# A minibinder against a Nitrospirota Mrr domain protein

Our target came from a Nitrospirota restriction endonuclease type IV Mrr domain-containing protein: MDNEKLMHDLIVHRLRGRYSREYSEIKVNPEGGPDIVLASHGLTMAIVEVETERSITPEKAARWKEMAHSGSRLIIMVPKASKVKAMELLWKEGIADRVGVGSYEIVISMP

And here was our starting minibinder, 69 residues long: GNDDDDDDDWANKKMSKKRLKRELKMFIKLYKRLSARLKESGKPNPKLERKKEKAAKVIKRLRKKLKAQ

Modelled complex:
Amino acid sequence: MDNEKLMHDLIVHRLRGRYSREYSEIKVNPEGGPDIVLASHGLTMAIVEVETERSITPEKAARWKEMAHSGSRLIIMVPKASKVKAMELLWKEGIADRVGVGSYEIVISMP
Amino acid sequence: GNDDDDDDDWANKKMSKKRLKRELKMFIKLYKRLSARLKESGKPNPKLERKKEKAAKVIKRLRKKLKAQ
């Protein structure tokens, strides 16, 4: 399988480590659900979707809209180069003020 | 200084209180978000009402823990 899935899974793994400082309960890769569910004291506080360059599509943005209308904050984590594209889709769906947008990149420094 | 154990204990105790305050802020934010969502919809939403109730209970518990410190 391709680098998109490897990238997605790597970022999910790294984010789990970062979120463990703030949330007592973290569920990763639930079947039929968001990539990461962040909870504390038995209450879901936020859900996180990790996107890749290929997954940022109008169809996915419709799913973001559905998720943003839940009782939890939606956070999308996108490649830095794709942030403008993701923001444009959020504006088109009318949810840019409800969705948290973070970004990530992989840096390889050659010798 | 080589009293790292006392500094770590003091720092850990302060970090625990700091963590309780941070969690309290998070749950107050959640409570406010749920209240706003319920007001915006104008429709009954038992799922969100129950979640709001649970958040209120967590807030009360966290405040009690902070007072006990």

The site centred on the target's His41, in a loop, and Leu43 and Met45, on a strand. Alongside lay its Gly71 and Ser72 and two positive charges, Arg73 and Arg98. The binder covered this surface with two helices.

Nothing here was measured; all structures and binding effects were computational predictions. At each step, a script mutated the best design so far, which we'll call the template.

## Around the target's His41

According to the prediction, our first variant, E23D, bound about as well as the template. The shorter acid on helix 1 still hydrogen-bonded to target His41, and binder Arg22 gained a hydrogen bond to the backbone of target Arg21. Ties like this left the template unchanged.

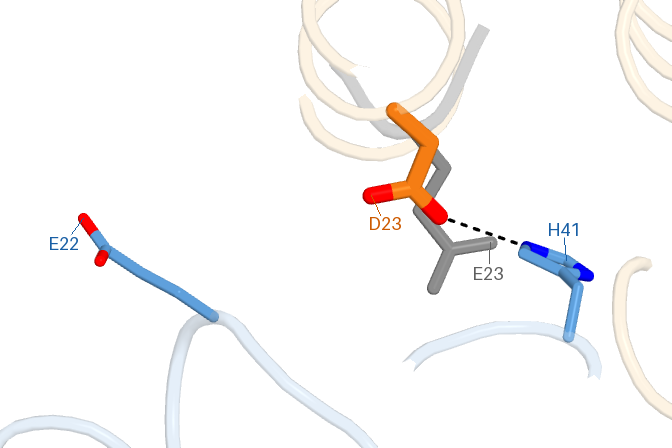
E23D, with the old side chain gray, the new one orange, and target Glu22 and His41 blue. Throughout, dashed lines are the polar contacts of just the one model drawn; the text counts only contacts that most of the models share.

In the model, R22P/E23D made the binder no more or less sticky. Asp23 again bonded to target His41. Binder Arg22 had only grazed target Arg21, so proline, which made no lasting contact, apparently gave up little.

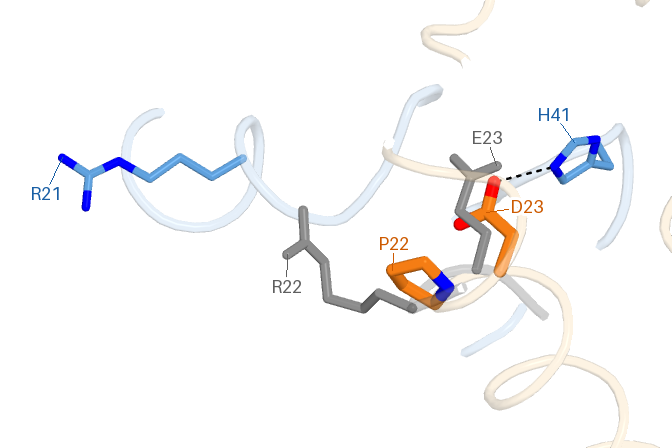
R22P/E23D beside target Arg21 and His41.

With F27L/V58L, predicted affinity fell below the template's. Binder Phe27 had spread across target Ser40, His41, Leu43 and Met45; leucine reached only Met45, which binder Met26 stopped touching. On helix 2, Leu58 added contact with target Leu43, but perhaps could not replace a broad aromatic face.

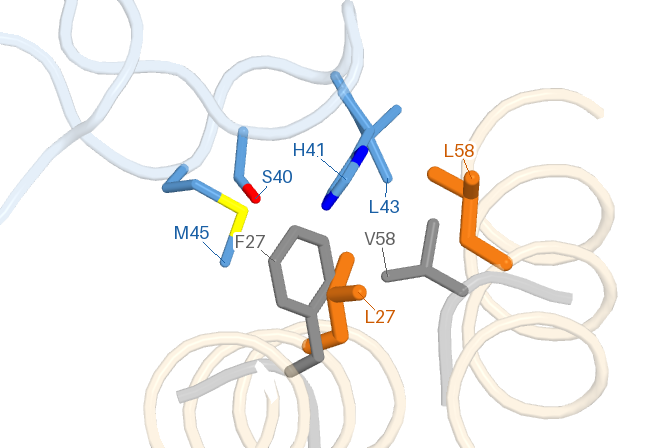
F27L/V58L with target Ser40, His41, Leu43 and Met45.

## The arginines and loops of the target

Applied to the template, R33K/K54S/L62F was predicted to be highly detrimental. Binder Arg33 had rested against target Arg73, Lys54 against target Leu43, and Leu62 lightly against target His41. The variant could not be placed reliably, so there were no new contacts to interpret.

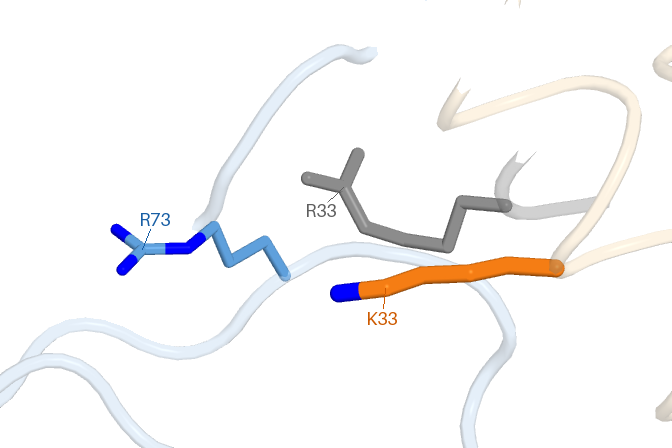
R33K beside target Arg73.

The prediction had N45E binding much like the template. Neither side chain at this binder loop position held on to the target. Binder Arg22 gained a hydrogen bond to the backbone of target Glu22, with no evident benefit.

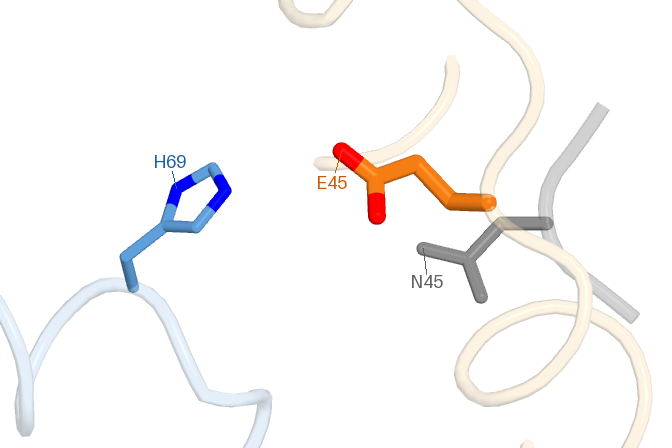
N45E with target His69.

L34Q/K51Y rendered the modelled binder less sticky. Its Leu34 had covered target Gly71, while its Lys51 had hydrogen-bonded to target Ser72 and the backbone of Thr44. A polar amide and a rigid ring may have suited those roles poorly, though the new arrangement was uncertain.

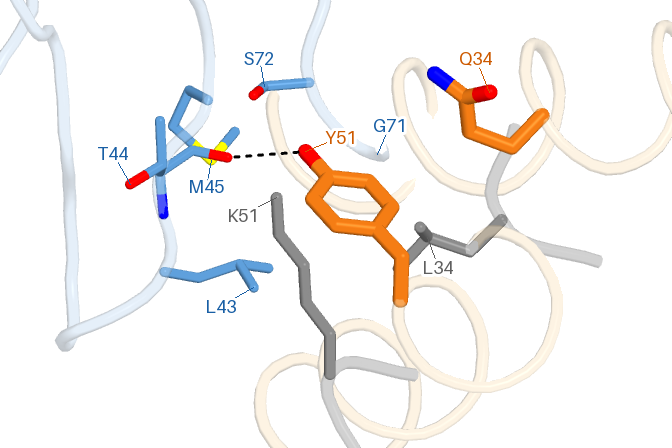
L34Q/K51Y near target Thr44, Gly71 and Ser72.

For E40Q/L62N, computed affinity decreased. Binder Glu40 had formed a salt bridge with target Arg98, which neutral glutamine could not reproduce. Leu62 had hardly met the target, but asparagine might have weakened the binder's helix. Without a dependable complex, either explanation remained possible.

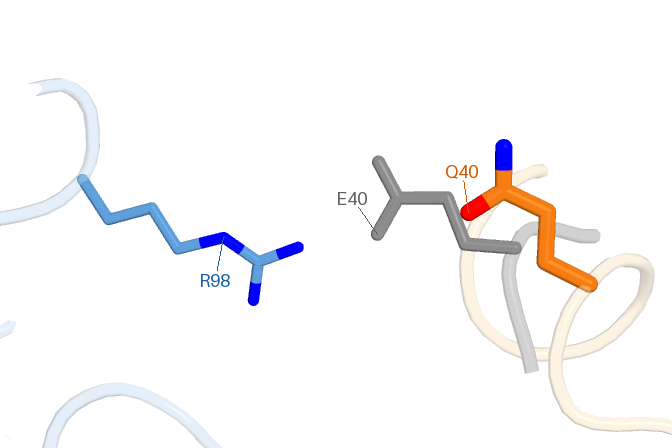
E40Q and target Arg98, with the variant laid onto the template's pose.

The next step, L34F/V58I/R61Q, was predicted to harm binding. Binder Leu34 had met target Gly71, while binder Val58 and, faintly, Arg61 had met target His41. Extra bulk at 34 or 58 may have crowded these loops, but no trustworthy placement emerged.

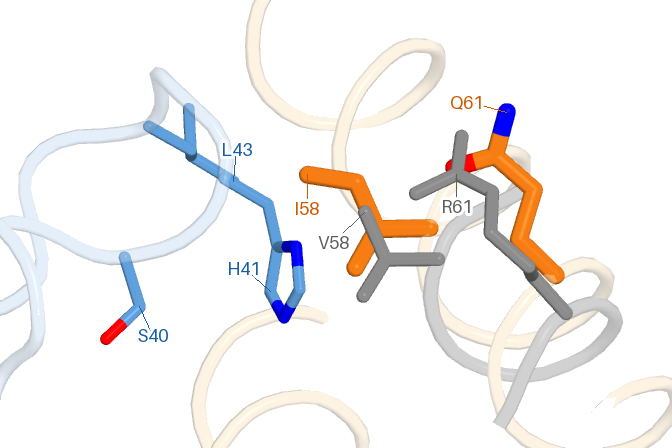
V58I/R61Q with target Ser40, His41 and Leu43.

## The target's Leu43 strand and its surroundings

According to the prediction, A55F bound far worse than the template. Binder Ala55 had just brushed target Leu43, and with phenylalanine the model found no convincing fit. The likely lesson was that a light contact need not mean spare room.

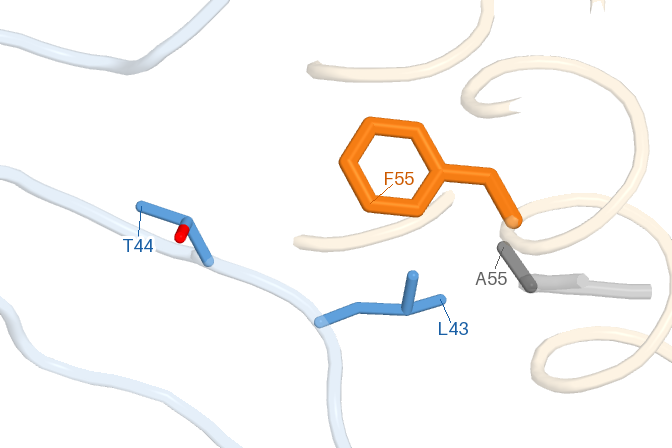
A55F beside target Leu43 and Thr44.

In the model, R19L/L48A/K54L left the binder much less sticky. Its Arg19 had made no stable contact, Leu48 had skimmed target Gly71, and Lys54 had leaned on target Leu43. The new pose was unreliable, and no one mutation could be blamed.

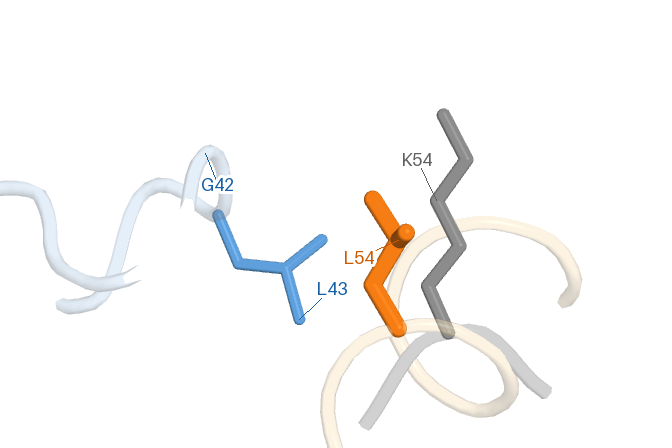
K54L with target Gly42 and Leu43, the variant superimposed on the template's pose.

With L30I alone, expected affinity dropped sharply. Binder Leu30 had nestled against target Leu43 and Met45, whereas the variant had no well-defined placement. Isoleucine has the same size but branches nearer the backbone, so shape probably mattered here beyond hydrophobicity.

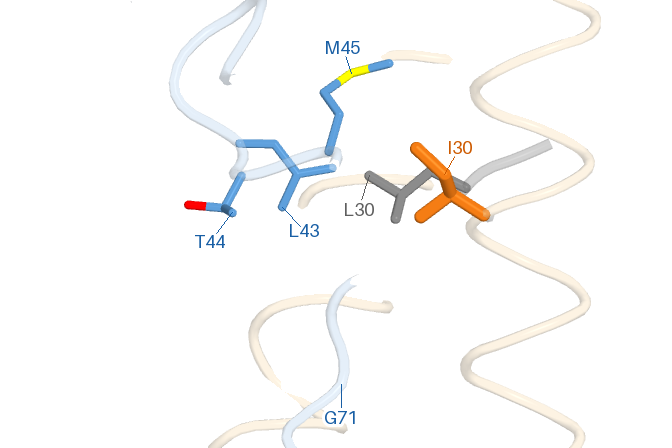
L30I with target Leu43, Thr44, Met45 and Gly71.

Applied to the template, R33T/K54R was predicted to be roughly neutral. Binder Thr33 lost both the packing and the like-charge pairing with target Arg73. Binder Arg54 stayed on target Leu43 and added a hydrogen bond to the backbone of target Gly42. Gains and losses may have cancelled, and the starting design remained our template.

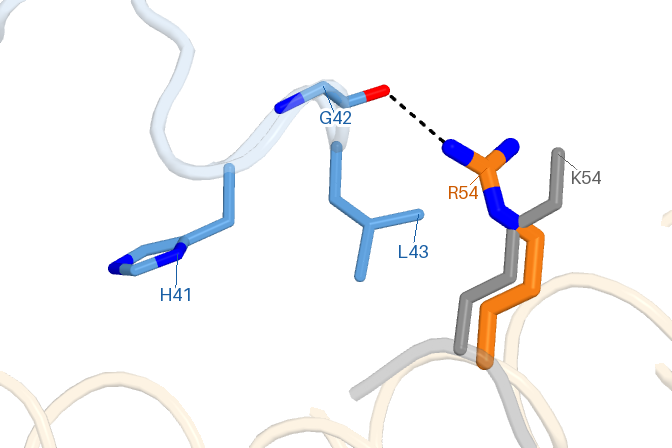
K54R with target His41, Gly42 and Leu43.

The prediction had R33E binding better than the template. Arginine had put a positive binder charge against target Arg73; glutamate scarcely touched that residue. Binder Leu34 also lost contact with target Gly71, so relief of repulsion seemed a likelier reason than tighter packing. This variant became the template.

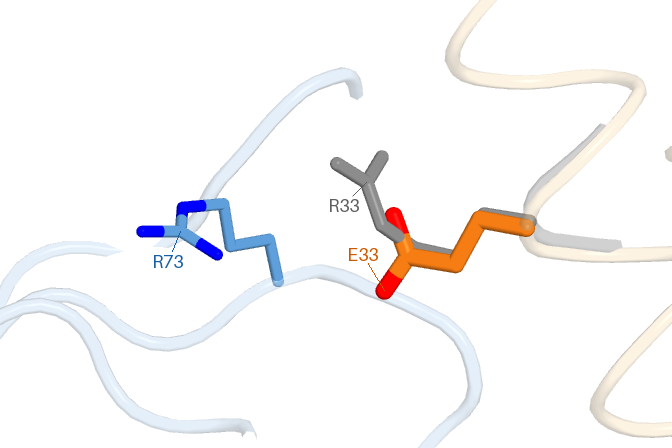
R33E beside target Arg73.

E23D/L30F made the modelled binder stickier. Its Asp23 preserved the hydrogen bond to target His41. In this template, binder Leu30 had reached only target Met45, but phenylalanine spanned both Leu43 and Met45. Binder Leu48 and Lys51 also settled against target Gly71 and Leu43, respectively. Since E23D had earlier been neutral, the ring was the likelier contributor, though it was never tried alone. Both mutations were carried forward.

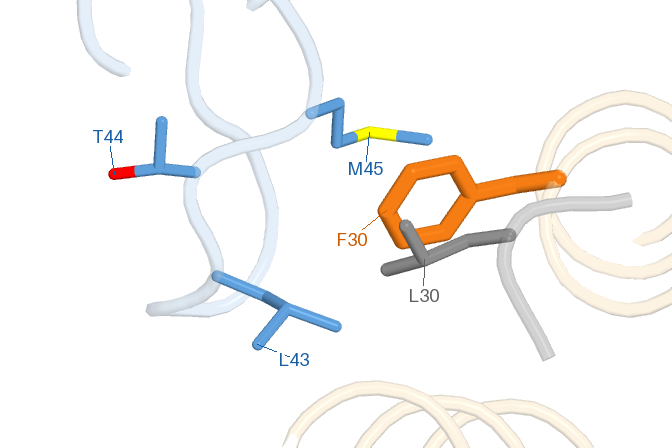
L30F with target Leu43, Thr44 and Met45.

For N2I/A55I, predicted affinity fell far below the template's. Binder position 2 made no lasting contact before or after. Ile55 pressed on target Leu43, which alanine had only grazed, while binder Phe30 lost its hold on that same leucine. The added bulk may have displaced a more useful contact.

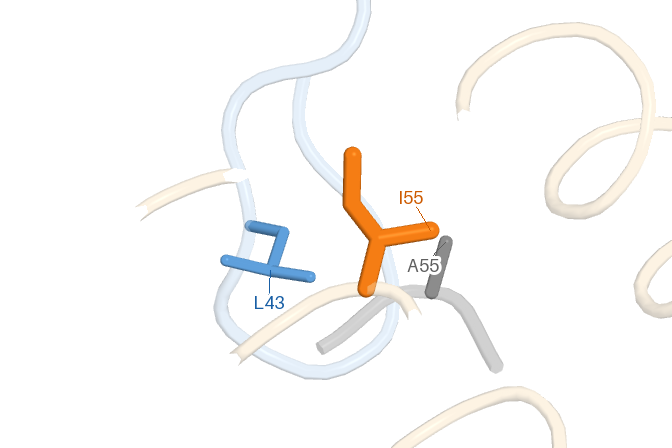
A55I beside target Leu43.

K47A/K54A was predicted to be detrimental to binding. Binder Lys47 had had no steady partner on the target, and Ala54 still touched target Leu43, as lysine had. The contacts did not explain this loss.

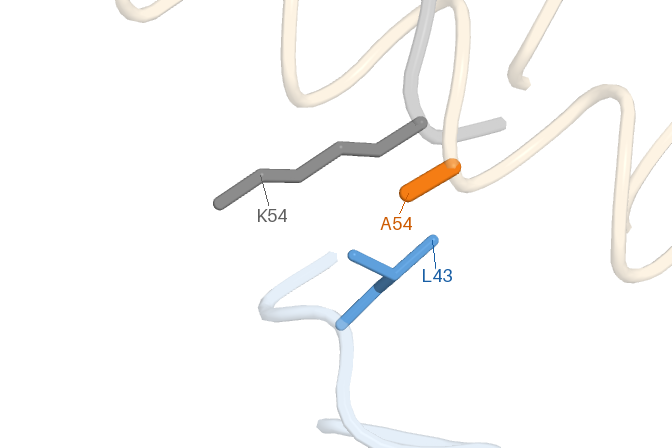
K54A beside target Leu43.

## From the target's Arg98 to Thr44

According to the prediction, E33W/N45E/K51N bound better than the template. Where binder Glu33 had hardly reached target Arg73, tryptophan lay against Ser72, Arg73 and Arg98, plausibly because aromatic faces pair well with arginines. Binder position 45, previously unengaged, formed a salt bridge with target Arg98.

Binder Asn51 kept lysine's hydrogen bond to the backbone of target Gly71 but gave up the contacts with target Leu43, Thr44 and Ser72. Meanwhile, binder Arg37 and Lys47 gained packing against target Arg98 and Ser70, respectively. N45E alone had been neutral on the starting design, so its bridge may have depended on the new surroundings. The three mutations shared the credit and entered the template together.

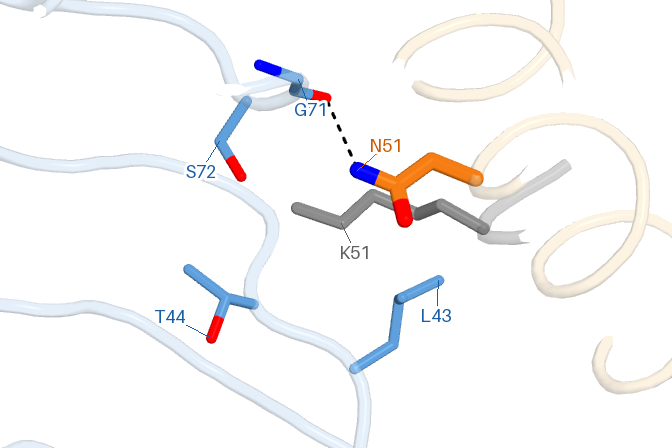
K51N with target Leu43, Thr44, Gly71 and Ser72.

In the model, S41E/A55W rendered the binder far less sticky. Its Ser41 had lightly touched target Arg98, and its Ala55 target Leu43. No credible complex emerged. Crowding at 55 would fit the phenylalanine and isoleucine results, although S41E could also have contributed.

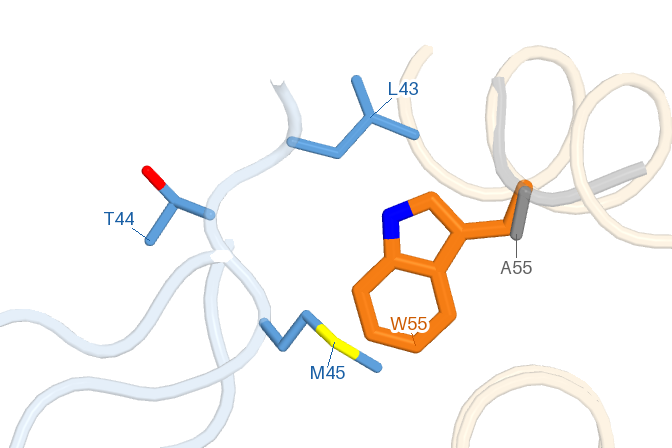
A55W with target Leu43, Thr44 and Met45.

## What this target wanted

The best design carried E23D/L30F/R33W/N45E/K51N relative to the start. It was predicted to bind far better than that starting design, with a confidently modelled interface.

Here was its sequence: GNDDDDDDDWANKKMSKKRLKRDLKMFIKFYKWLSARLKESGKPEPKLERNKEKAAKVIKRLRKKLKAQ

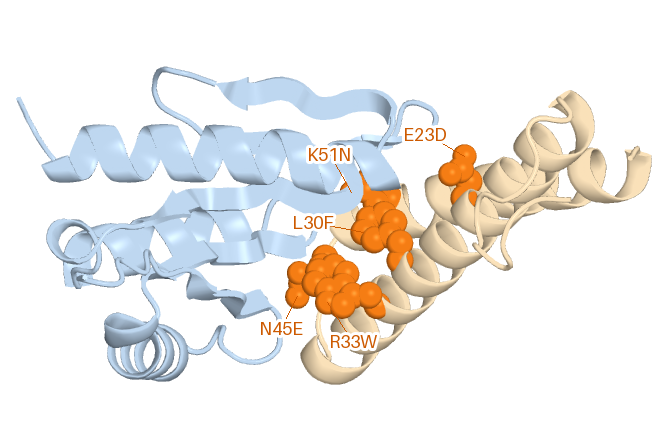
The final complex, with the target pale blue, the binder pale orange, and side chains that differ from the start as orange spheres.

So what did the predictions favor? At the centre, they favored hydrophobic packing from helix 1: binder Phe27 and Phe30 over target Leu43 and Met45, with binder Met26 against target Tyr23 and Met45. Target His41 took a hydrogen bond from either acid at binder position 23, and packing from binder Phe27 and Val58.

Near the target's arginines, they preferred glutamate to arginine at binder position 33. Better still was tryptophan there, combined with an acid at 45 facing target Arg98 and asparagine at 51 bonding to the target's backbone. Binder position 54 was suited by a long basic side chain, lysine or arginine, along target Leu43, although it was never changed alone.

Finally, the predictions argued against isoleucine at binder position 30 and, less certainly, against giving up the ring at 27. Most consistently, they favored keeping binder position 55 as small as alanine: every variant with a larger residue there was predicted to bind far worse.